# Design review: a minibinder against a Bacteroides DUF4843 domain-containing protein

Target sequence, possibly one domain of the protein: MSLHKYSIVLLALLALLCSCHDEDKGDIPQSDERTADFIVKYKDDFGIHTDYKAKVYIYYGIYSMDIVGFHYLPEGVLDYGGKEITPDIRLSADGKEDITLLLDNAEKVTVIVESSYYEGRVGITSYSPGDTPIKGIFTFGE

Starting binder, 63 residues: QNSLEFKIGDLKIKFTEQKTEDDDYPTFQIQFDKEGEKEPFSEEDYKEFKRKYFEFYEKVKNQ

Here is the predicted structure of the unmutated complex.
């Protein structure tokens, strides 16, 4: 029995399921790009709210696990032993409910979000290369 | 919701699972206060961080 036949069918079924969701139709990327949509929230005594002033920093070619122990400088600069890493893209929510962009889909990417409400708090997530749309929700104060 | 809180030195770190419908792998979010970090991680700090990371990965994978 060939496992390749069953693996191909399974992958096709998974790909079919993934294509069924809720993206806005106007945002189809080029073949070398993937969509990304980030939402930043904070919880206080009155509930969970959108952070309209959050900042987002994008870094190609690194993983979150490798940089947690770095120094975190202003404007998303990371420092380890005098070697600095500068973000490839800097964004802010700028009064919007979500932060959207297109990313290179051939690169691993790390995203660092700075809370505007809880000064100093950051959230970090990494994504492998691929075509899968990125949807990240960062809630601080939970 | 799966999460794990722990410390490396004085730095309090929280892992949170981020599930996506498009991926079989859990996506982790790592949260901490960047002003709580006094020095870069030592080799021993990274060993402990990795141990906690894989502890959380196993917890999430086995649900």
């Amino acid at each position: 029995m060939s496992l390749h036949k069953y693996s191909i069918v399974l992958l096709a079924l998974l790909a079919l399921l993934c294509s069924c969701h809720d993206e806005d139709k106007g945002d189809i990327p080029q073949s070398d790009e993937r969509t990304a949509d980030f939402i930043v929230k904070y919880k206080d005594d009155f509930g969970i709210h959108t952070d309209y002033k959050a900042k987002v920093y994008i870094y190609y070619g690194i993983y979150s696990m490798d940089i947690v122990g770095f120094h975190y400088l202003p404007e998303g600069v990371l420092d380890y032993g005098g070697k600095e890493i500068t973000p490839d893209i800097r964004l802010s929510a700028d009064g919007k409910e979500d932060i959207t962009l297109l990313l290179d889909n051939a690169e691993k990417v790390t995203v660092i979000v700075e809370s505007s409400y809880y000064e100093g708090r950051v959230g970090i997530t990494s994504y492998s290369p691929g075509d899968t749309p990125i949807k990240g929700i960062f809630t601080f104060g939970e | 919701q799966n999460s794990l809180e722990f410390k490396i030195g004085d730095l309090k770190i929280k892992f949170t699972e981020q599930k996506t419908e498009d991926d079989d792998y859990p996506t982790f979010q790592i949260q901490f206060d960047k002003e709580g970090e006094k020095e870069p991680f030592s080799e021993e700090d990274y060993k402990e961080f990795k141990r906690k990371y894989f502890e959380f990965y196993e917890k999430v994978k086995n649900q």

The site combines a target strand bearing Val122 and Ile124, its neighbour from Ile137 to Phe140, and a patch formed by target Met65, Val68, Gly69, Tyr72 and Tyr80. The binder's third strand pairs with the first of these strands, while the following loop and helix cover the patch.

All structures and binding effects here are model predictions, not experimental findings. Each round mutates the parent sequence, the best design so far. Residues belong to the binder unless marked as the target's.

## The third strand and the loop before it

Round 1 changes Gln31 to Glu in the third strand, where the glutamine hydrogen-bonds to the backbone of target Thr139 and rests on target Phe140. Predicted binding is sharply reduced. The glutamate forms a salt bridge with target Arg121, but the backbone bond disappears, as does that from Gln29 to target Ile137. The charge pair probably cannot replace the amide's hydrogen-bond donor.

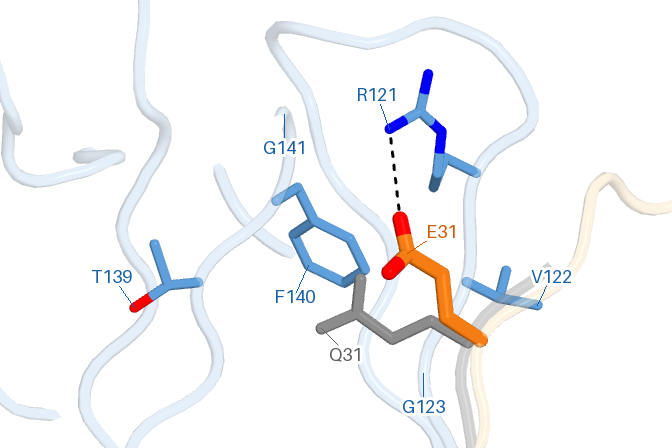
Gln31 to Glu near target Arg121, Thr139 and Phe140, with the old side chain gray, the new one orange and target residues blue. Throughout, dashed lines are the polar contacts of just the one model drawn; the discussion ignores those that don't recur across predictions.

Round 2 tries Asp24 to Leu at a loop position with no lasting target contact. Predicted binding is essentially unchanged, and the parent sequence stays. Leucine also finds no partner, so its hydrophobic surface seems to go unused.

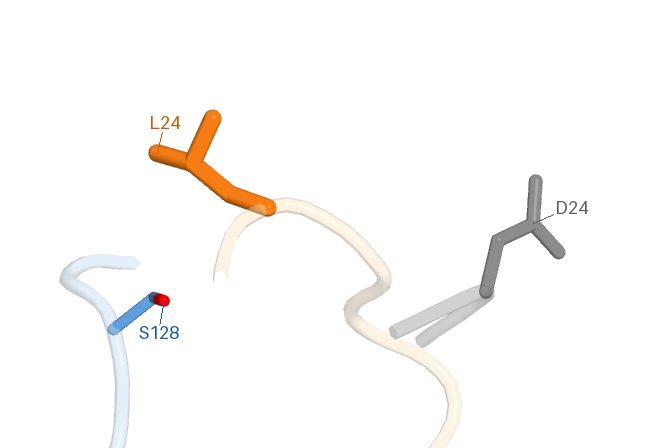
Asp24 to Leu near target Ser128, with the old binder laid onto the new pose.

Round 3 mutates Phe32 to Asp. This strand residue lies against target Val68, Tyr72, Val122 and Ile124 and pairs its backbone with target Val122. The variant is far inferior by the score. Aspartate only grazes target Arg121 and Val122, and backbone pairing fails both here and at Lys34. A short, charged side chain is presumably a poor match for this hydrophobic surface.

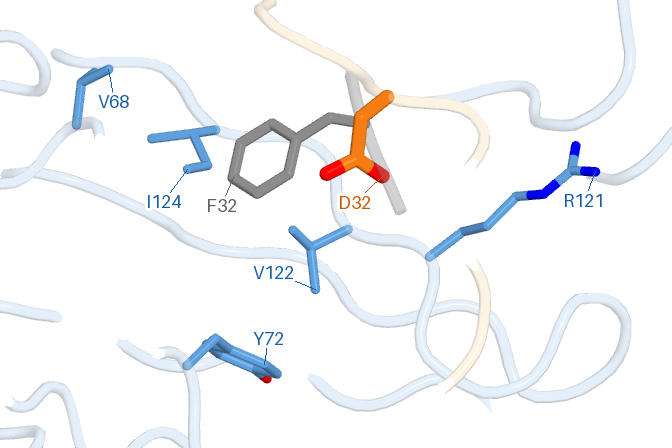
Phe32 to Asp among target Val68, Tyr72, Val122 and Ile124.

Round 4 takes Phe28 to Ile, earlier in the strand, where the ring only brushes target Ile124 and Thr125. Predicted binding is improved, and Ile28 enters the parent sequence. Isoleucine makes equally little contact, but Gln18 now hydrogen-bonds to target Tyr127, Tyr46 meets target Gly69, and Phe54 reaches target Met65. The benefit may be indirect, with a branched, strand-favoring residue settling the binder's fold.

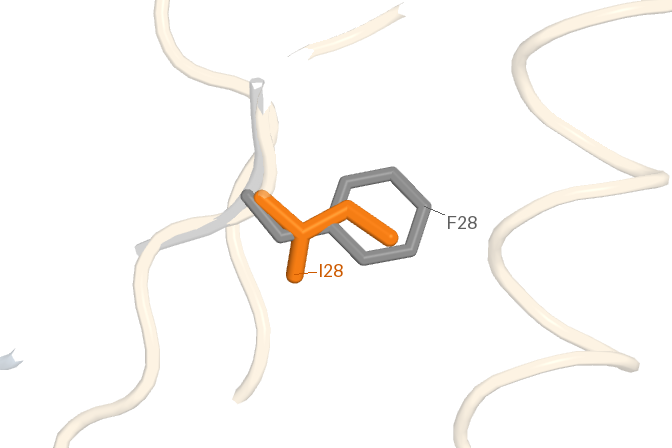
Phe28 to Ile, with no target residue near enough to draw.

## The loop, helix and strand around target Val68

Round 5 changes Pro40 to Ile in the loop, where proline leans on target His71 and Tyr80. Predicted binding is greatly reduced. Isoleucine holds no consistent contact, and Phe32 slips off target Val68 and Tyr72. Proline's rigid ring likely shapes the loop to meet the target's aromatic side chains.

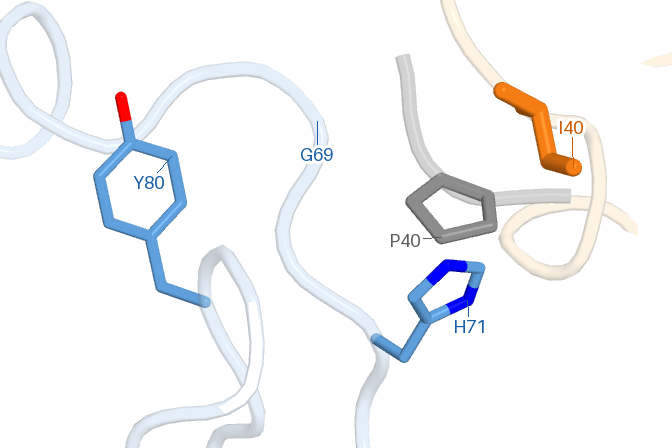
Pro40 to Ile beside target Gly69, His71 and Tyr80.

In round 6, Phe49 to Asp replaces a helix residue that covers target Met65 and Val68. By the score, the result is far inferior. No reliable pose emerges, so new contacts cannot be described. A charge here plausibly disrupts both the nonpolar interface and the helix's own packing.

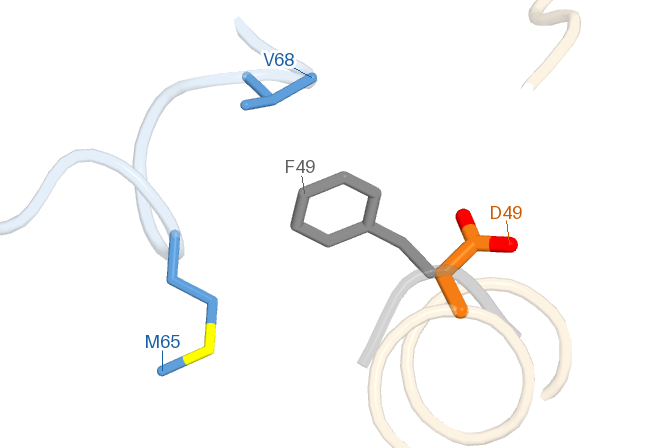
Phe49 to Asp near target Met65 and Val68, with the variant laid onto the earlier pose.

Round 7 tests Asp33 to Asn, at a strand position touching target Gly120. Predicted binding is about unchanged, so Asp33 remains. Asparagine adds a hydrogen bond to the backbone of target Glu119 and contact with target Arg121, while Lys14 loses its bond to target Glu142. These shifts may cancel.

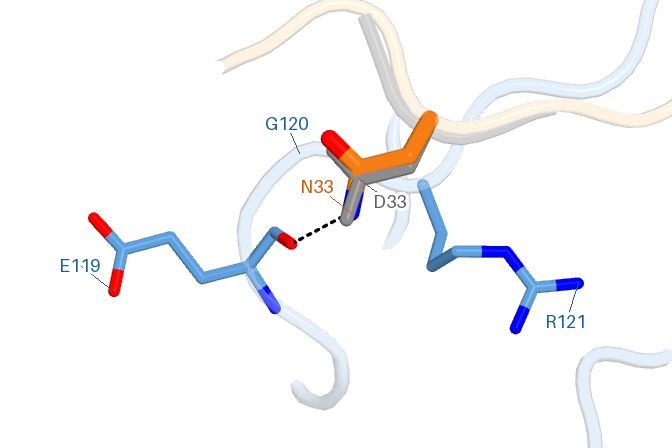
Asp33 to Asn beside target Glu119, Gly120 and Arg121.

Round 8 mutates Ile30 to Ser. In the parent sequence, this strand residue contacts target Ser64 and Val68 and pairs with the backbone of target Ile124. The mutation leaves predicted binding strongly reduced. Serine keeps the backbone bond but loses the packing, and Phe32 parts from target Val68, Tyr72 and Ile124. Strand pairing apparently needs support from a well-fitted nonpolar side chain.

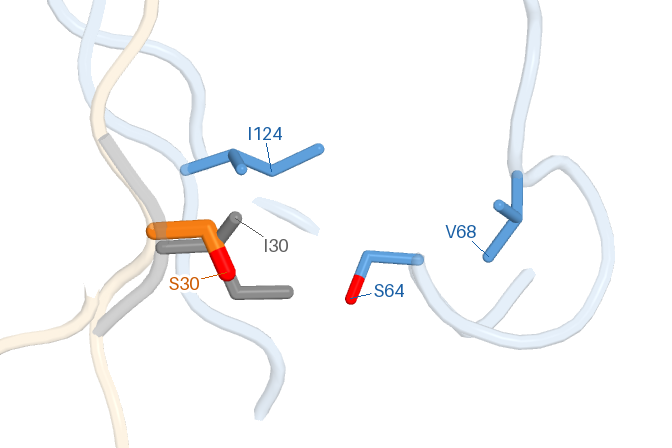
Ile30 to Ser with target Ser64, Val68 and Ile124.

Round 9 takes Phe41 to Asp in the loop. The phenylalanine lies over target Val68 and Gly69, and its backbone bonds to target Gly69 and Tyr80. Predicted binding is roughly unchanged, and the mutation is not kept. The pose shifts: Asp41 has no stable contact and Phe32 loses some packing, but Thr27 meets target Tyr127 and Asp33 forms a salt bridge with target Arg121. The new arrangement may compensate for the losses.

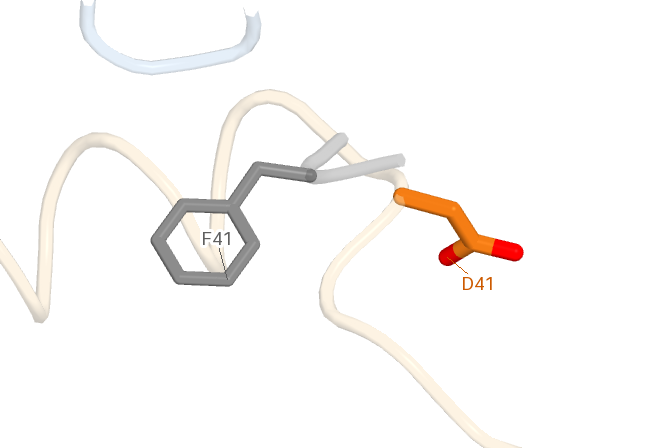
Phe41 to Asp, with the old binder laid onto the new pose and no target residue within drawing range.

## The strand pairing and the loop beside target Gly120

Round 10 changes Ile28 to Asn, where isoleucine only skims target Ile124 and Thr125. This design is far inferior by the score. The Asn28 backbone bonds to target Thr125, but Lys14 and Gln18 lose bonds to target Glu142 and Tyr127, respectively. Together with round 4, this suggests that position 28 supports the fold, best with a compact hydrophobic residue.

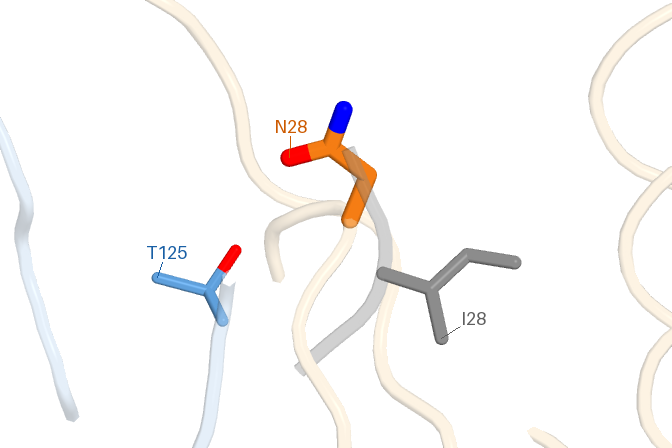
Ile28 to Asn near target Thr125, with the old binder laid onto the new pose.

Round 11 tries Glu35 to Asn in the loop, where glutamate touches target Gly120 and sits near the like charge of target Glu119. With predicted binding effectively unchanged, Glu35 stays. Asparagine removes the charge but scarcely reaches target Gly120, perhaps trading a little packing for a little less repulsion.

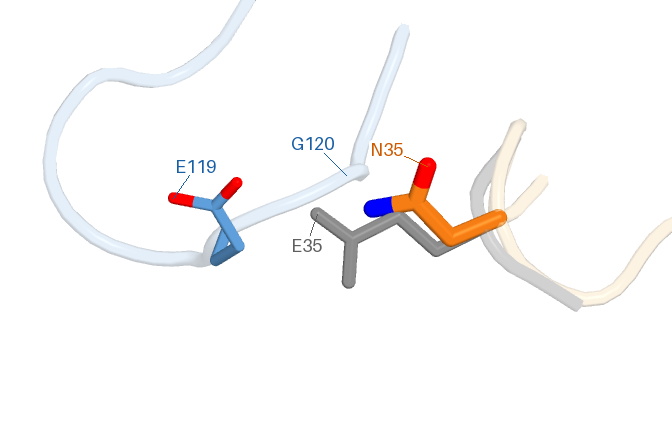
Glu35 to Asn beside target Glu119 and Gly120.

Round 12 mutates Ile30 to Phe, at the side chain facing target Ser64 and Val68. Predicted binding is heavily reduced. The ring contacts target Ser64 and Ile124 but not target Val68. Strand pairing here survives, yet Phe41 and Tyr46 lose their bonds to the target backbone around Gly69. The extra bulk may push the loop and helix away; since serine also fares badly, fit seems to matter alongside hydrophobicity.

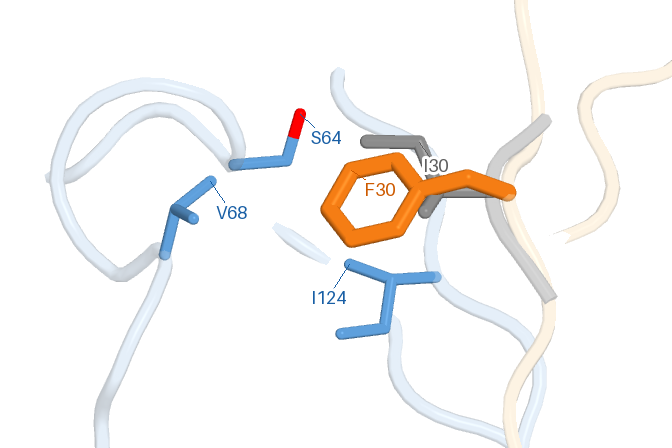
Ile30 to Phe with target Ser64, Val68 and Ile124.

Round 13 changes Lys34 to Asn. This loop lysine lies along target Tyr72, Gly120 and Val122 and shares a backbone bond with target Gly120. Predicted binding is nearly unchanged, and the parent sequence stands. Asparagine retains only the backbone bond, while Glu37 gains a hydrogen bond to target His71. The lysine's packing appears dispensable or replaceable.

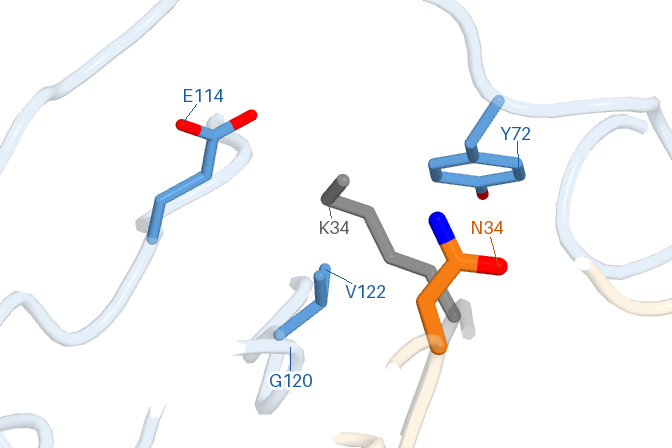
Lys34 to Asn near target Tyr72, Gly120 and Val122.

## The surface around target Gly69, Tyr72 and Gly120

Round 14 takes Glu37 to Ile, at a loop position with no persistent target contact in the parent sequence. The variant is superior by the score and is carried forward. Isoleucine settles against target Gly69 and Tyr72, though Glu35 leaves target Gly120. The gain probably comes from burying nonpolar surface that a charged side chain covers poorly.

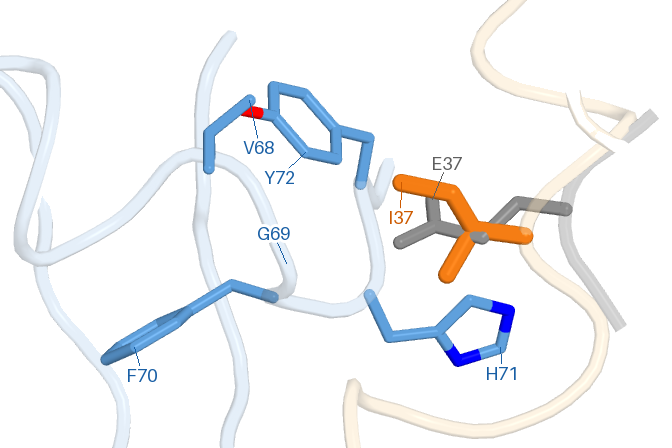
Glu37 to Ile beside target Gly69, His71 and Tyr72.

Round 15 repeats Asp33 to Asn on the new parent sequence, where aspartate still touches target Gly120. Predicted binding is again about unchanged, and the mutation is left out. The same exchange recurs, with contacts to target Glu119 and Arg121 possibly offset by Lys14's lost bond to target Glu142.

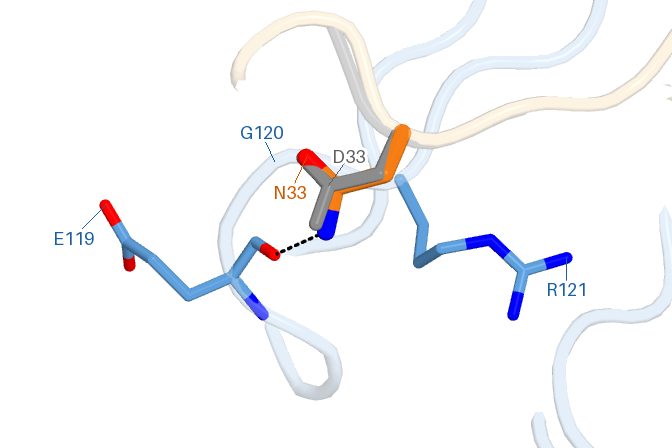
Asp33 to Asn with target Glu119, Gly120 and Arg121.

Round 16 tests Phe41 to Trp. The phenylalanine now rests on target Gly69, with its backbone bonded to target Gly69 and Tyr80. The swap leaves predicted binding largely unchanged and is not retained. Tryptophan preserves these contacts and reaches target Val68, while Asp33 leaves target Gly120. As aspartate is also tolerated, side-chain identity seems to count for little here.

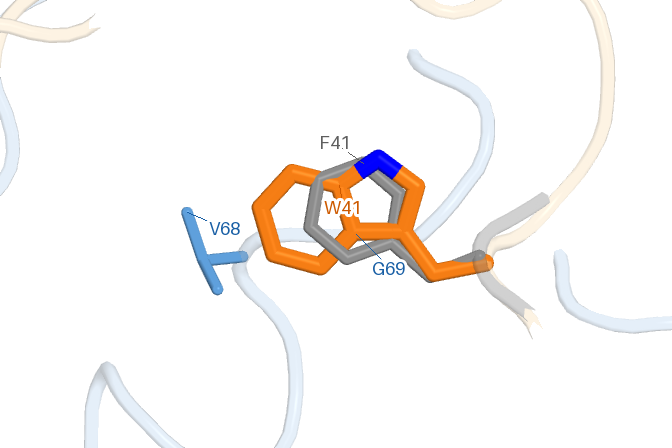
Phe41 to Trp over target Val68 and Gly69.

Round 17 mutates Phe32 to Tyr, adding a hydroxyl to the ring among target Val68, Tyr72, Val122 and Ile124. Predicted binding is practically unchanged, so Phe32 stays. Tyrosine hydrogen-bonds to target Tyr72 and keeps the other contacts except target Val68, while Tyr46 disengages from target Gly69. The ring likely does most of the work, with no net gain from the hydroxyl.

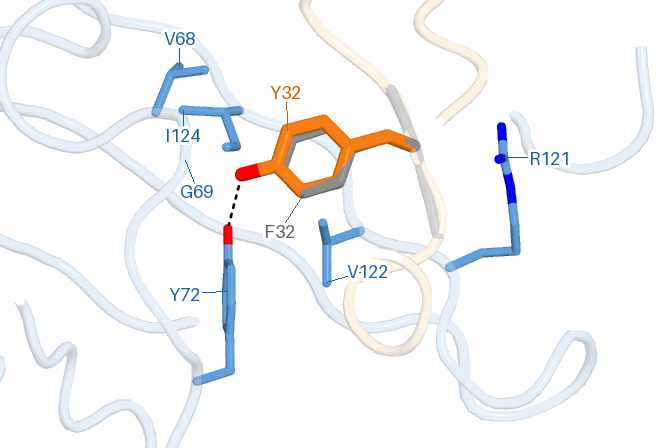
Phe32 to Tyr among target Val68, Tyr72, Val122 and Ile124.

## The whole interface

The best design carries Phe28 to Ile and Glu37 to Ile. Its predicted binding is greatly improved over the start, and its interface is modelled with confidence.

Final sequence: QNSLEFKIGDLKIKFTEQKTEDDDYPTIQIQFDKEGIKEPFSEEDYKEFKRKYFEFYEKVKNQ

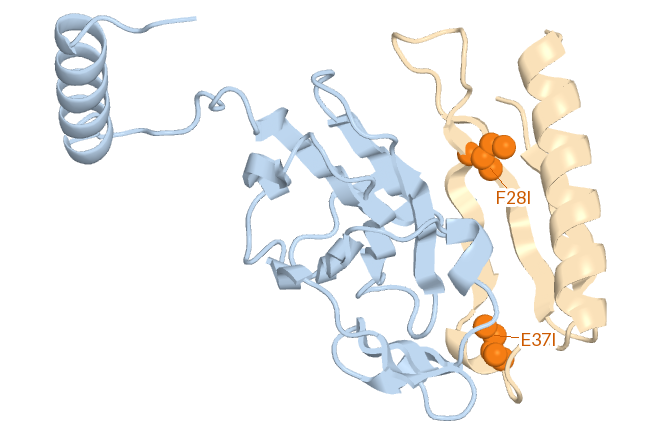
The final complex, with the target pale blue, the binder pale orange, and the Ile28 and Ile37 side chains as orange spheres.

The predictions favor a binder strand paired with target Val122 and Ile124 and backed by closely fitted hydrophobic side chains: isoleucine at 30, phenylalanine or tyrosine at 32, and helix residue Phe49 over target Met65 and Val68. They also favor an amide at 31 to bond with the target backbone, proline at 40 against target Tyr80, and isoleucine at 37 against target Gly69 and Tyr72. Isoleucine is preferred at 28 too, although it hardly meets the target.

Positions 24, 33, 34, 35 and 41 accept the substitutions tried without benefit, though aspartate at 41 shifts the pose. The predictions argue against acidic residues at 31, 32 and 49, small polar residues at 28 and 30, a bulky ring at 30, and isoleucine in place of Pro40.